Refining a minibinder against a Telluribacter DUF1801 protein

The starting design is a helical minibinder of 88 residues, set against a DUF1801 domain-containing protein from Telluribacter. All structures and binding effects described here come from computation, not experiment.

Target sequence: METTPYEYIEKQNPHVRGILFTMLGVIQTADEGISCRMNWGIPFFYFRGSSWCYLAFVKKWNCVEIGFTRGHLLPNNSGILLDRGRNTVRSIAFSSLQDFYSREEAVREVIQEALLLDISDTNYRPQIPR

Starting binder: MEERLEEFEELVERVREVLKELRKEARGSERLKSKLNVIFDIVADIVADAVYDGGDDIDDAIDTLEDVLDSVDELADELAELREEEEE

This is the structural model for those sequences.
């Protein structure tokens, strides 16, 4: 049975489900050209043919994260992007919906900055995993 | 249970070795290096979650690493084709 992004979210406990559905909606509605499909067991988001972020529940940190695949290039002006010892991925972590609502403007700005990277990067070729 | 954990550990090592070799071969391409760095970051998270969970999700982690390995194999094929073109 193939897992969809919706099915991935539905199998989480109710608290995590609420955060995941909210973040899925925030990401998906940021631009009409964004699509979402499963890759490596989690929802990945694609824009202009390339993945640019993913959405996951991270057991180690007990939080939902939006992971930006080119996060090391983002300005992080609000300071909400977490390194966590990674090379290129940076993420925003949410332990509750309040974590989003209290930082909503900053979260939406990071998403727009990430999309702008793909718009301006003419050397970046689309990659579509099987 | 010990067999499933051993299978997981072997798969993690195989994925790490393949990524290490591809990173060496991708020295001339910042695009491929960037992709490999993302894969490395995500694999590290998968391993950390499986260890944290005490093996409850080990079957899911194995399935996910097999998907990652398929993606890595596709990148290896792309790199091999690029090398072939450069030799002409």
């Amino acid at each position: 049975m193939e897992t969809t992004p919706y099915e991935y979210i539905e199998k989480q406990n109710p608290h995590v489900r609420g955060i995941l559905f909210t973040m899925l909606g925030v990401i998906q509605t940021a631009d009409e050209g964004i699509s979402c499909r499963m890759n490596w067991g989690i929802p990945f988001f694609y824009f202009r043919g390339s993945s640019w972020c993913y959405l996951a529940f991270v057991k180690k940190w007990n939080c939902v994260e939006i992971g930006f695949t080119r996060g090391h290039l983002l300005p992080n002006n609000s300071g909400i992007l977490l390194d966590r010892g990674r090379n290129t991925v940076r993420s925003i972590a949410f332990s509750s919906l309040q974590d989003f609502y209290s930082r909503e403007e900053a979260v939406r700005e990071v998403i727009q900055e990430a999309l702008l990277l793909d718009i301006s990067d003419t050397n970046y070729r689309p990659q579509i995993p099987r | 249970m010990e067999e499933r954990l051993e299978e997981f550990e072997e798969l993690v090592e195989r994925v790490r070795e393949v990524l290490k070799e591809l990173r060496k071969e991708a020295r001339g391409s910042e695009r491929l290096k960037s992709k490999l760095n993302v894969i490395f970051d995500i694999v590290a998270d998968i391993v950390a979650d499986a260890v944290y969970d005490g093996g409850d999700d080990i079957d899911d982690a194995i399935d996910t690493l097999e998907d990652v390995l398929d993606s890595v194999d596709e990148l290896a094929d792309e790199l091999a084709e690029l090398r072939e073109e450069e030799e002409e």

The binder's second helix supplies most of the interface. Its Ile39 and Ile42, with Thr64, Val68 and Ser71 from the third helix, surround target Trp40. Binder Asp41 hydrogen-bonds to the target loop from Asn87 to Val89, Asp45 pairs with target Arg86, and Asp49 accepts backbone hydrogen bonds from target Lys59 and Lys60. Every replacement below is in the binder, and each mutant is compared with the parent, the leading design at that point.

1. What does Lys35→Leu + Glu78→Phe do? Predicted affinity is essentially unchanged, and the parent stays. Both old side chains had little to do with the target. Leu35 now rests against target Pro126 and Ile128, and Phe78 against Pro126, but this added nonpolar contact near the chain's end brings no net benefit.

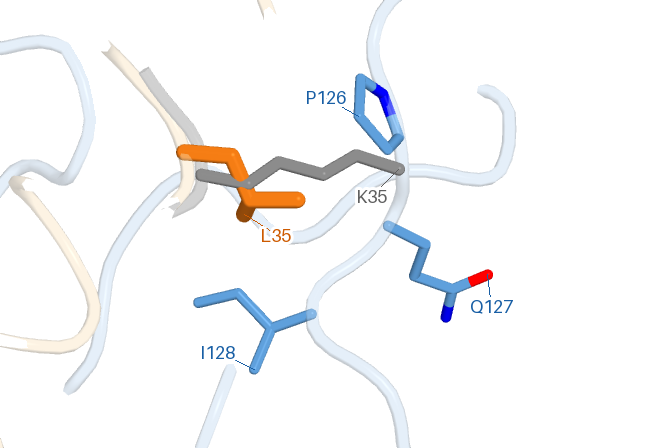
Lys35→Leu beside target Pro126, Gln127 and Ile128, with the old side chain gray, the new one orange and target residues blue. Here and below, any dashes link polar atoms that lie close in one sampled model; the text counts only contacts that most of the models share.

2. How does Asp49→Glu fare? Computed binding goes down sharply, so the parent is kept. Aspartate lay against target Val58 and Lys59 while hydrogen-bonding to the Lys59 and Lys60 backbone. The mutant cannot be placed reliably on the target. Glutamate keeps the charge but adds a carbon, which may misplace the carboxylate in this parent.

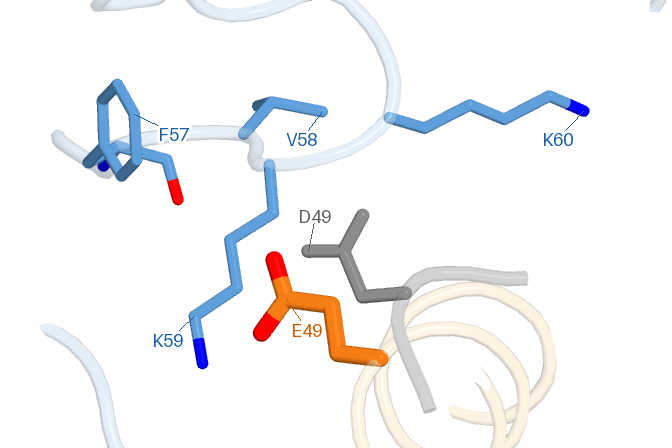
Asp49→Glu with target Phe57, Val58, Lys59 and Lys60.

3. What about Ile46→Arg, in the second helix? Predicted affinity increases, making this the new parent. Isoleucine had no lasting target contact. Arginine reaches target Ile42 and hydrogen-bonds to the backbone of target Trp40, suggesting that length and a polar tip suit this site. Binder Val43 also joins the group around Trp40 as Thr64 leaves it.

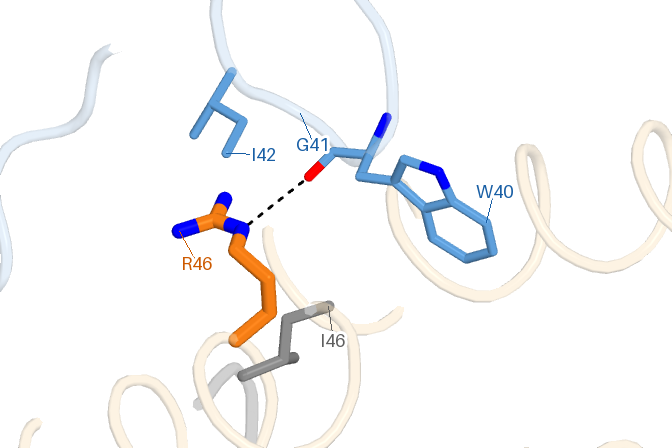
Ile46→Arg with target Trp40, Gly41 and Ile42.

4. Does Arg46→Leu make a difference? It underperforms in silico, and arginine stays. Leucine only grazes target Trp40, giving up both the backbone hydrogen bond and the contact with target Ile42. Like isoleucine, it is probably too short and nonpolar for the job.

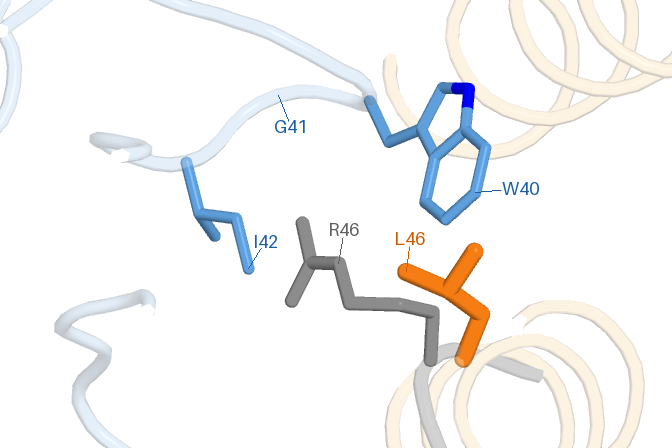
Arg46→Leu with target Trp40, Gly41 and Ile42.

5. What follows from Asp49→Ser? The replacement is predicted to be very harmful and is dropped. No dependable binding arrangement emerges. Short, neutral serine may be a poor substitute for a carboxylate against the backbone of target Lys59 and Lys60.

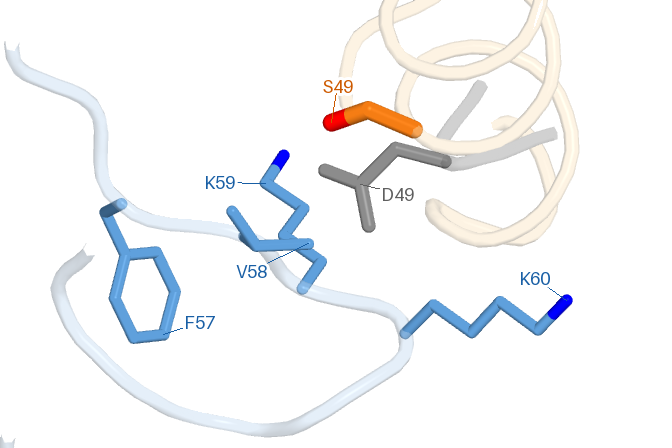
Asp49→Ser with target Phe57, Val58, Lys59 and Lys60.

6. How does Ile42→Thr + Glu85→Tyr compare? It is far inferior by the score, leaving the parent in place. Binder Ile42 nestled against target Trp40 and Phe44, while Glu85 had no regular partner. The mutant's placement is uncertain. Putting a smaller, polar residue against those rings is the likelier cause, though neither replacement is tested alone.

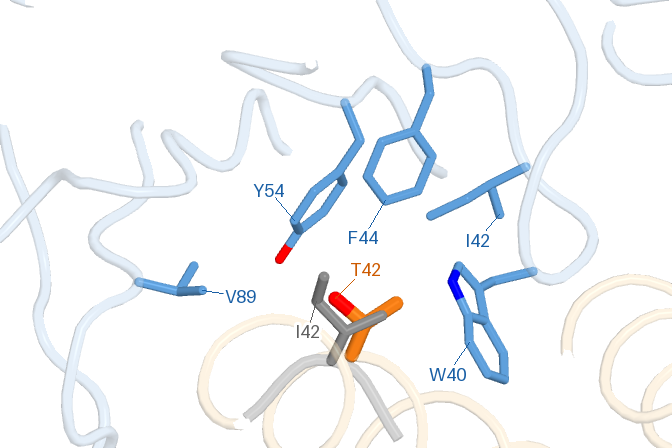
Binder Ile42→Thr with target Trp40, Ile42, Phe44, Tyr54 and Val89.

7. What happens with Val38→Pro, within the second helix? Computed binding goes up, and proline is carried forward. Valine touched target Thr69 and Thr88, whereas proline keeps only Thr69, and binder Ile42 regains a contact with target Tyr54. Proline often bends helices and might reseat this one, but the contacts give no clear explanation.

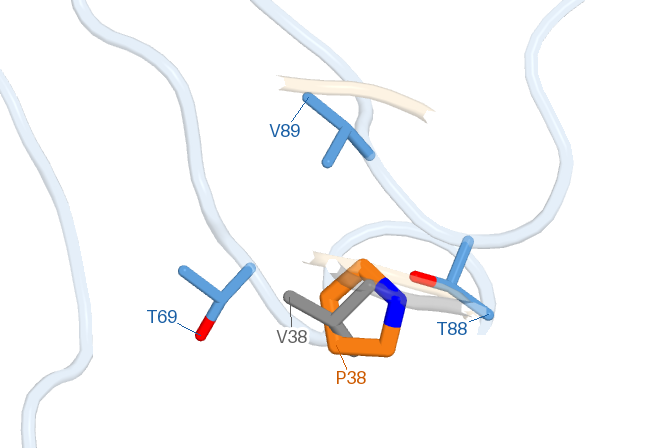
Val38→Pro with target Thr69, Thr88 and Val89.

8. What is the effect of Ser34→Tyr + Asp53→Ser? The pair outperforms in silico and becomes the parent. Ser34 had no stable partner, while tyrosine hydrogen-bonds to target Arg70 and lies against it and Tyr124. Ser53 still touches target Lys59 but loses the salt bridge. The tyrosine's reach plausibly drives the gain, although the two effects cannot be separated.

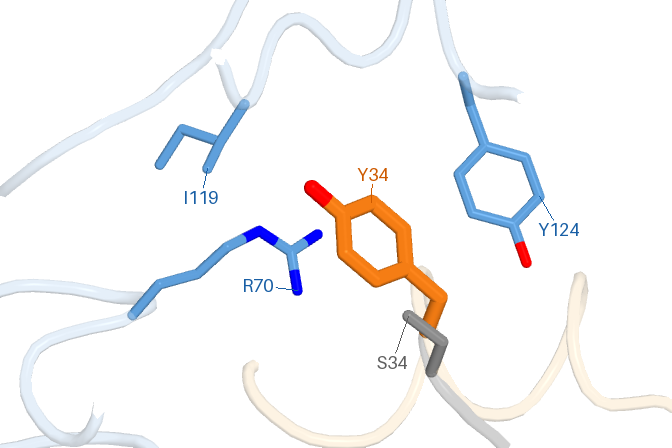
Ser34→Tyr with target Arg70, Ile119 and Tyr124.

9. Does Asp60→Ser + Glu74→Pro, both in the third helix, change anything? The pair is predicted to be harmless but no help, and is not adopted. Position 60 trades salt bridges with target Lys11 and Lys59 for a hydrogen bond to Lys59, and position 74 loses its bridge to target Arg37. These charge pairs seem dispensable.

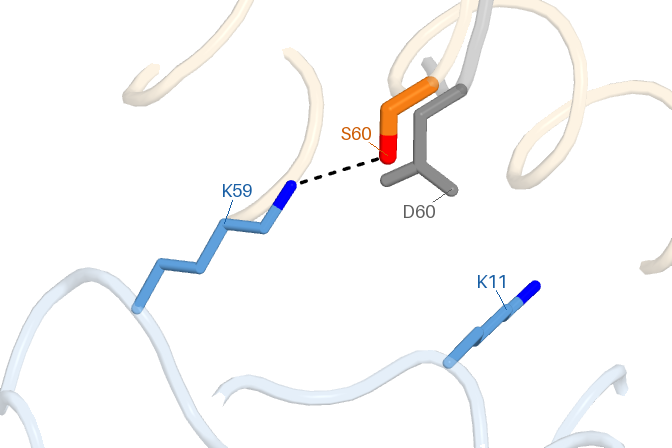
Asp60→Ser with target Lys11 and Lys59.

10. How does Leu36→Tyr turn out? Predicted affinity decreases steeply, so leucine remains. Neither side chain makes sustained contact with the target, so target contacts do not explain the loss. The larger ring may disturb the binder's own helix packing.

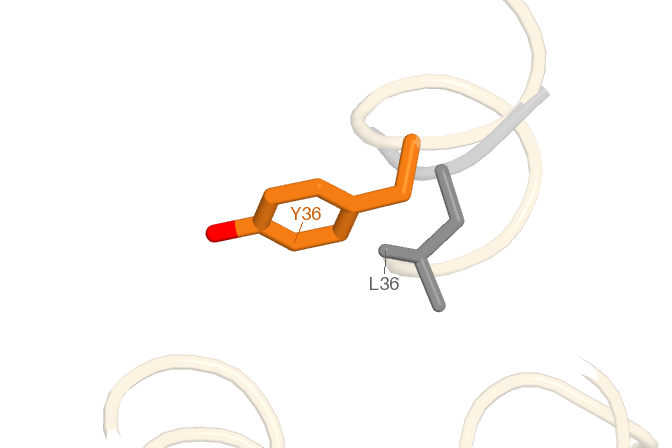
Leu36→Tyr, with no target residue near enough to be drawn.

11. What comes of Tyr34→Leu + Pro38→Ala? This mutant is inferior by the score and is set aside. Leu34 gives up all of tyrosine's interactions with target Arg70 and Tyr124, while Ala38 still meets target Thr69. That points toward position 34, but losing proline may also matter.

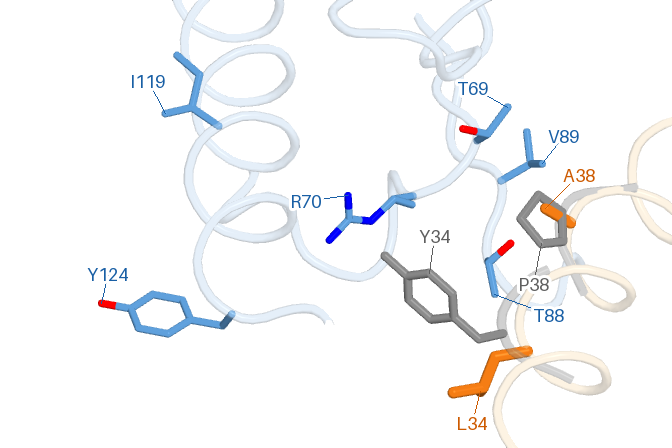
Tyr34→Leu + Pro38→Ala with target Thr69, Arg70, Thr88, Val89, Ile119 and Tyr124.

12. And Arg31→Trp + Leu75→Ile? Computed binding goes down a long way, and the parent stands. Arg31 touched target Pro126, whereas tryptophan finds no consistent partner. Ile75 meets target Trp40 as leucine did. Elsewhere, binder Tyr34 parts from target Tyr124, hinting at a disturbance that either replacement could cause.

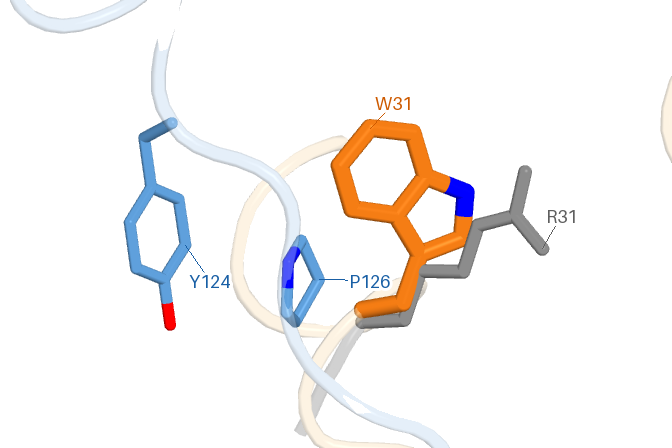
Arg31→Trp with target Tyr124 and Pro126.

13. Where does Leu32→Val + Asp49→Glu lead? It is predicted to be helpful, and both replacements are kept. Position 32 stays clear of the target, while Glu49 reproduces aspartate's contact with target Val58 and Lys59 and its backbone hydrogen bonds to Lys59 and Lys60. Glutamate alone was costly in mutant 2, so Val32 or the intervening replacements may let it fit. The contacts do not account for the gain.

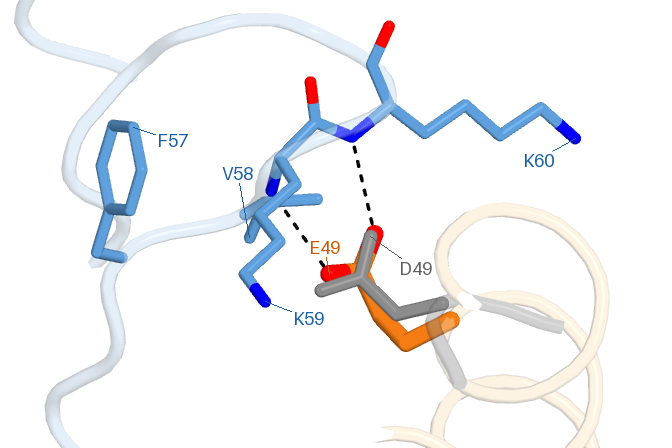
Asp49→Glu with target Phe57, Val58, Lys59 and Lys60.

14. What does Pro38→Tyr bring? Predicted affinity decreases, and proline is retained. Tyrosine keeps the contact with target Thr69 and adds a hydrogen bond to target Ser51, but loses Thr88, which proline touches in this parent. The site may prefer a compact side chain over an extra hydrogen bond.

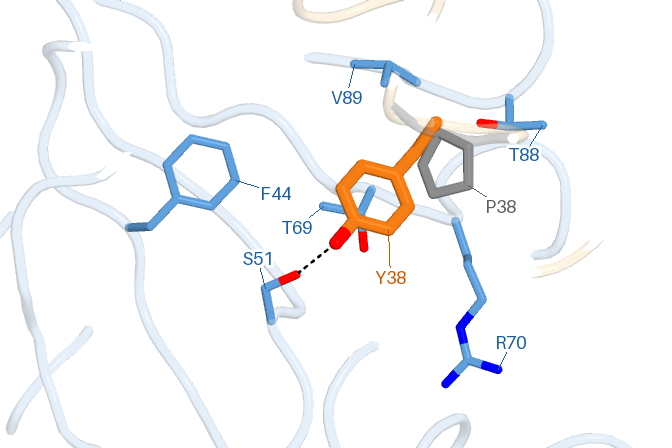
Pro38→Tyr with target Phe44, Ser51, Thr69, Arg70, Thr88 and Val89.

15. How does Val43→Leu + Asp67→Glu perform? It underperforms badly in silico and is discarded. Leu43 scarcely reaches target Trp40, which valine touched, and Glu67 loses aspartate's contact with target Gly41. Binder Ile42 and Val68 also leave Trp40. Either longer side chain could be unsettling the fit around this ring.

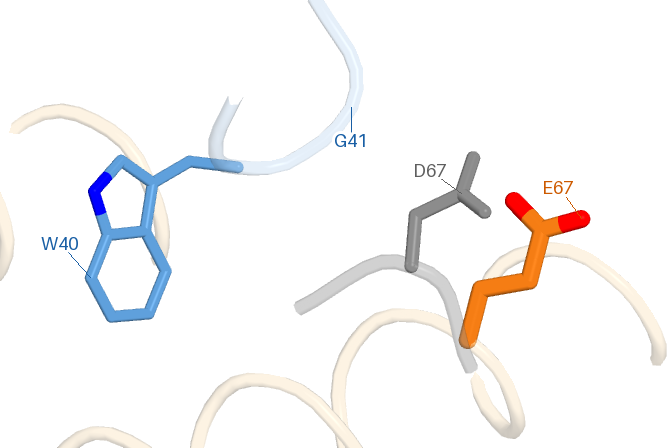
Asp67→Glu with target Trp40 and Gly41.

16. What results from Ile42→Phe + Asp45→Pro? The pair is predicted to be severely harmful, so the parent holds. Phe42 meets target Trp40, Phe44 and Tyr54, just as isoleucine did. Pro45 forfeits the salt bridge to target Arg86, and binder Tyr52 pulls away from target Lys59 and Lys60. Lost charge, a bent helix or the bulkier ring could each contribute.

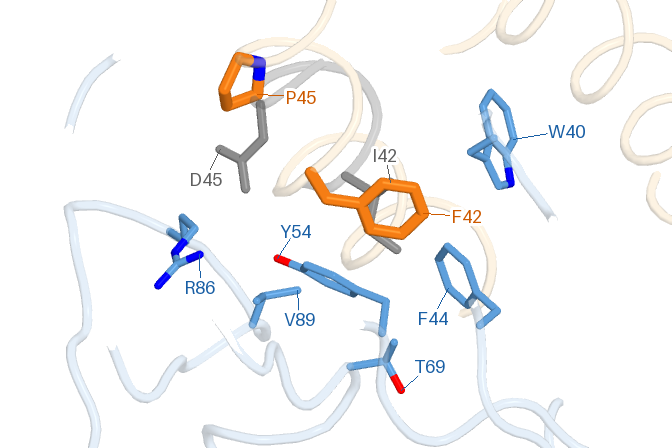
Ile42→Phe + Asp45→Pro with target Trp40, Phe44, Tyr54, Thr69, Arg86 and Val89.

17. What does Val43→Met do? Computed binding goes down heavily, and valine stays. Methionine still touches target Trp40, but the binder shifts. Its Tyr34 no longer rests against target Arg70, and Asp41 loses a backbone hydrogen bond to target Asn87. Together with mutant 15, this suggests little room for a longer side chain.

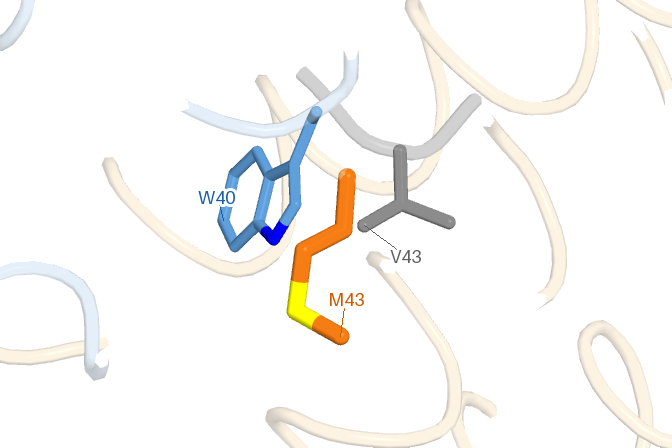
Val43→Met with target Trp40.

The best design is mutant 13, which carries Leu32→Val + Ser34→Tyr + Val38→Pro + Ile46→Arg + Asp49→Glu + Asp53→Ser. Its predicted binding is far better than the starting design's, and its interface is modelled with confidence.

Final binder: MEERLEEFEELVERVREVLKELRKEARGSERVKYKLNPIFDIVADRVAEAVYSGGDDIDDAIDTLEDVLDSVDELADELAELREEEEE

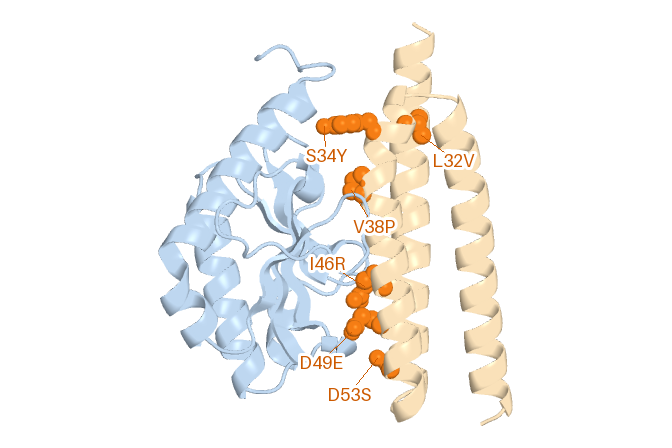
The final complex, with the target pale blue, the binder pale orange and side chains that differ from the start as orange spheres.

The predictions favor a close nonpolar fit around target Trp40, formed by binder Ile39, Ile42, Val43, Val68, Val72 and Leu75, with Arg46 reaching the Trp40 backbone. Position 38 does best with compact proline beside target Thr69 and Thr88. The favored design also has Tyr34 against target Arg70, and acidic side chains at three sites: Asp41 at the target's Asn87 to Val89 backbone, Asp45 at Arg86, and Glu49 at the Lys59 and Lys60 backbone. Asp41 is never varied, and whether glutamate suits position 49 appears to depend on the rest of the binder.

The same predictions argue against bulky rings at binder positions 36 and 38, longer side chains at 43, short nonpolar ones at 46 and serine at 49. Changes at 42 and 45 look risky, though they come only in paired replacements. Extra nonpolar contact near target Pro126 and the salt bridges from binder positions 60 and 74 appear to matter little.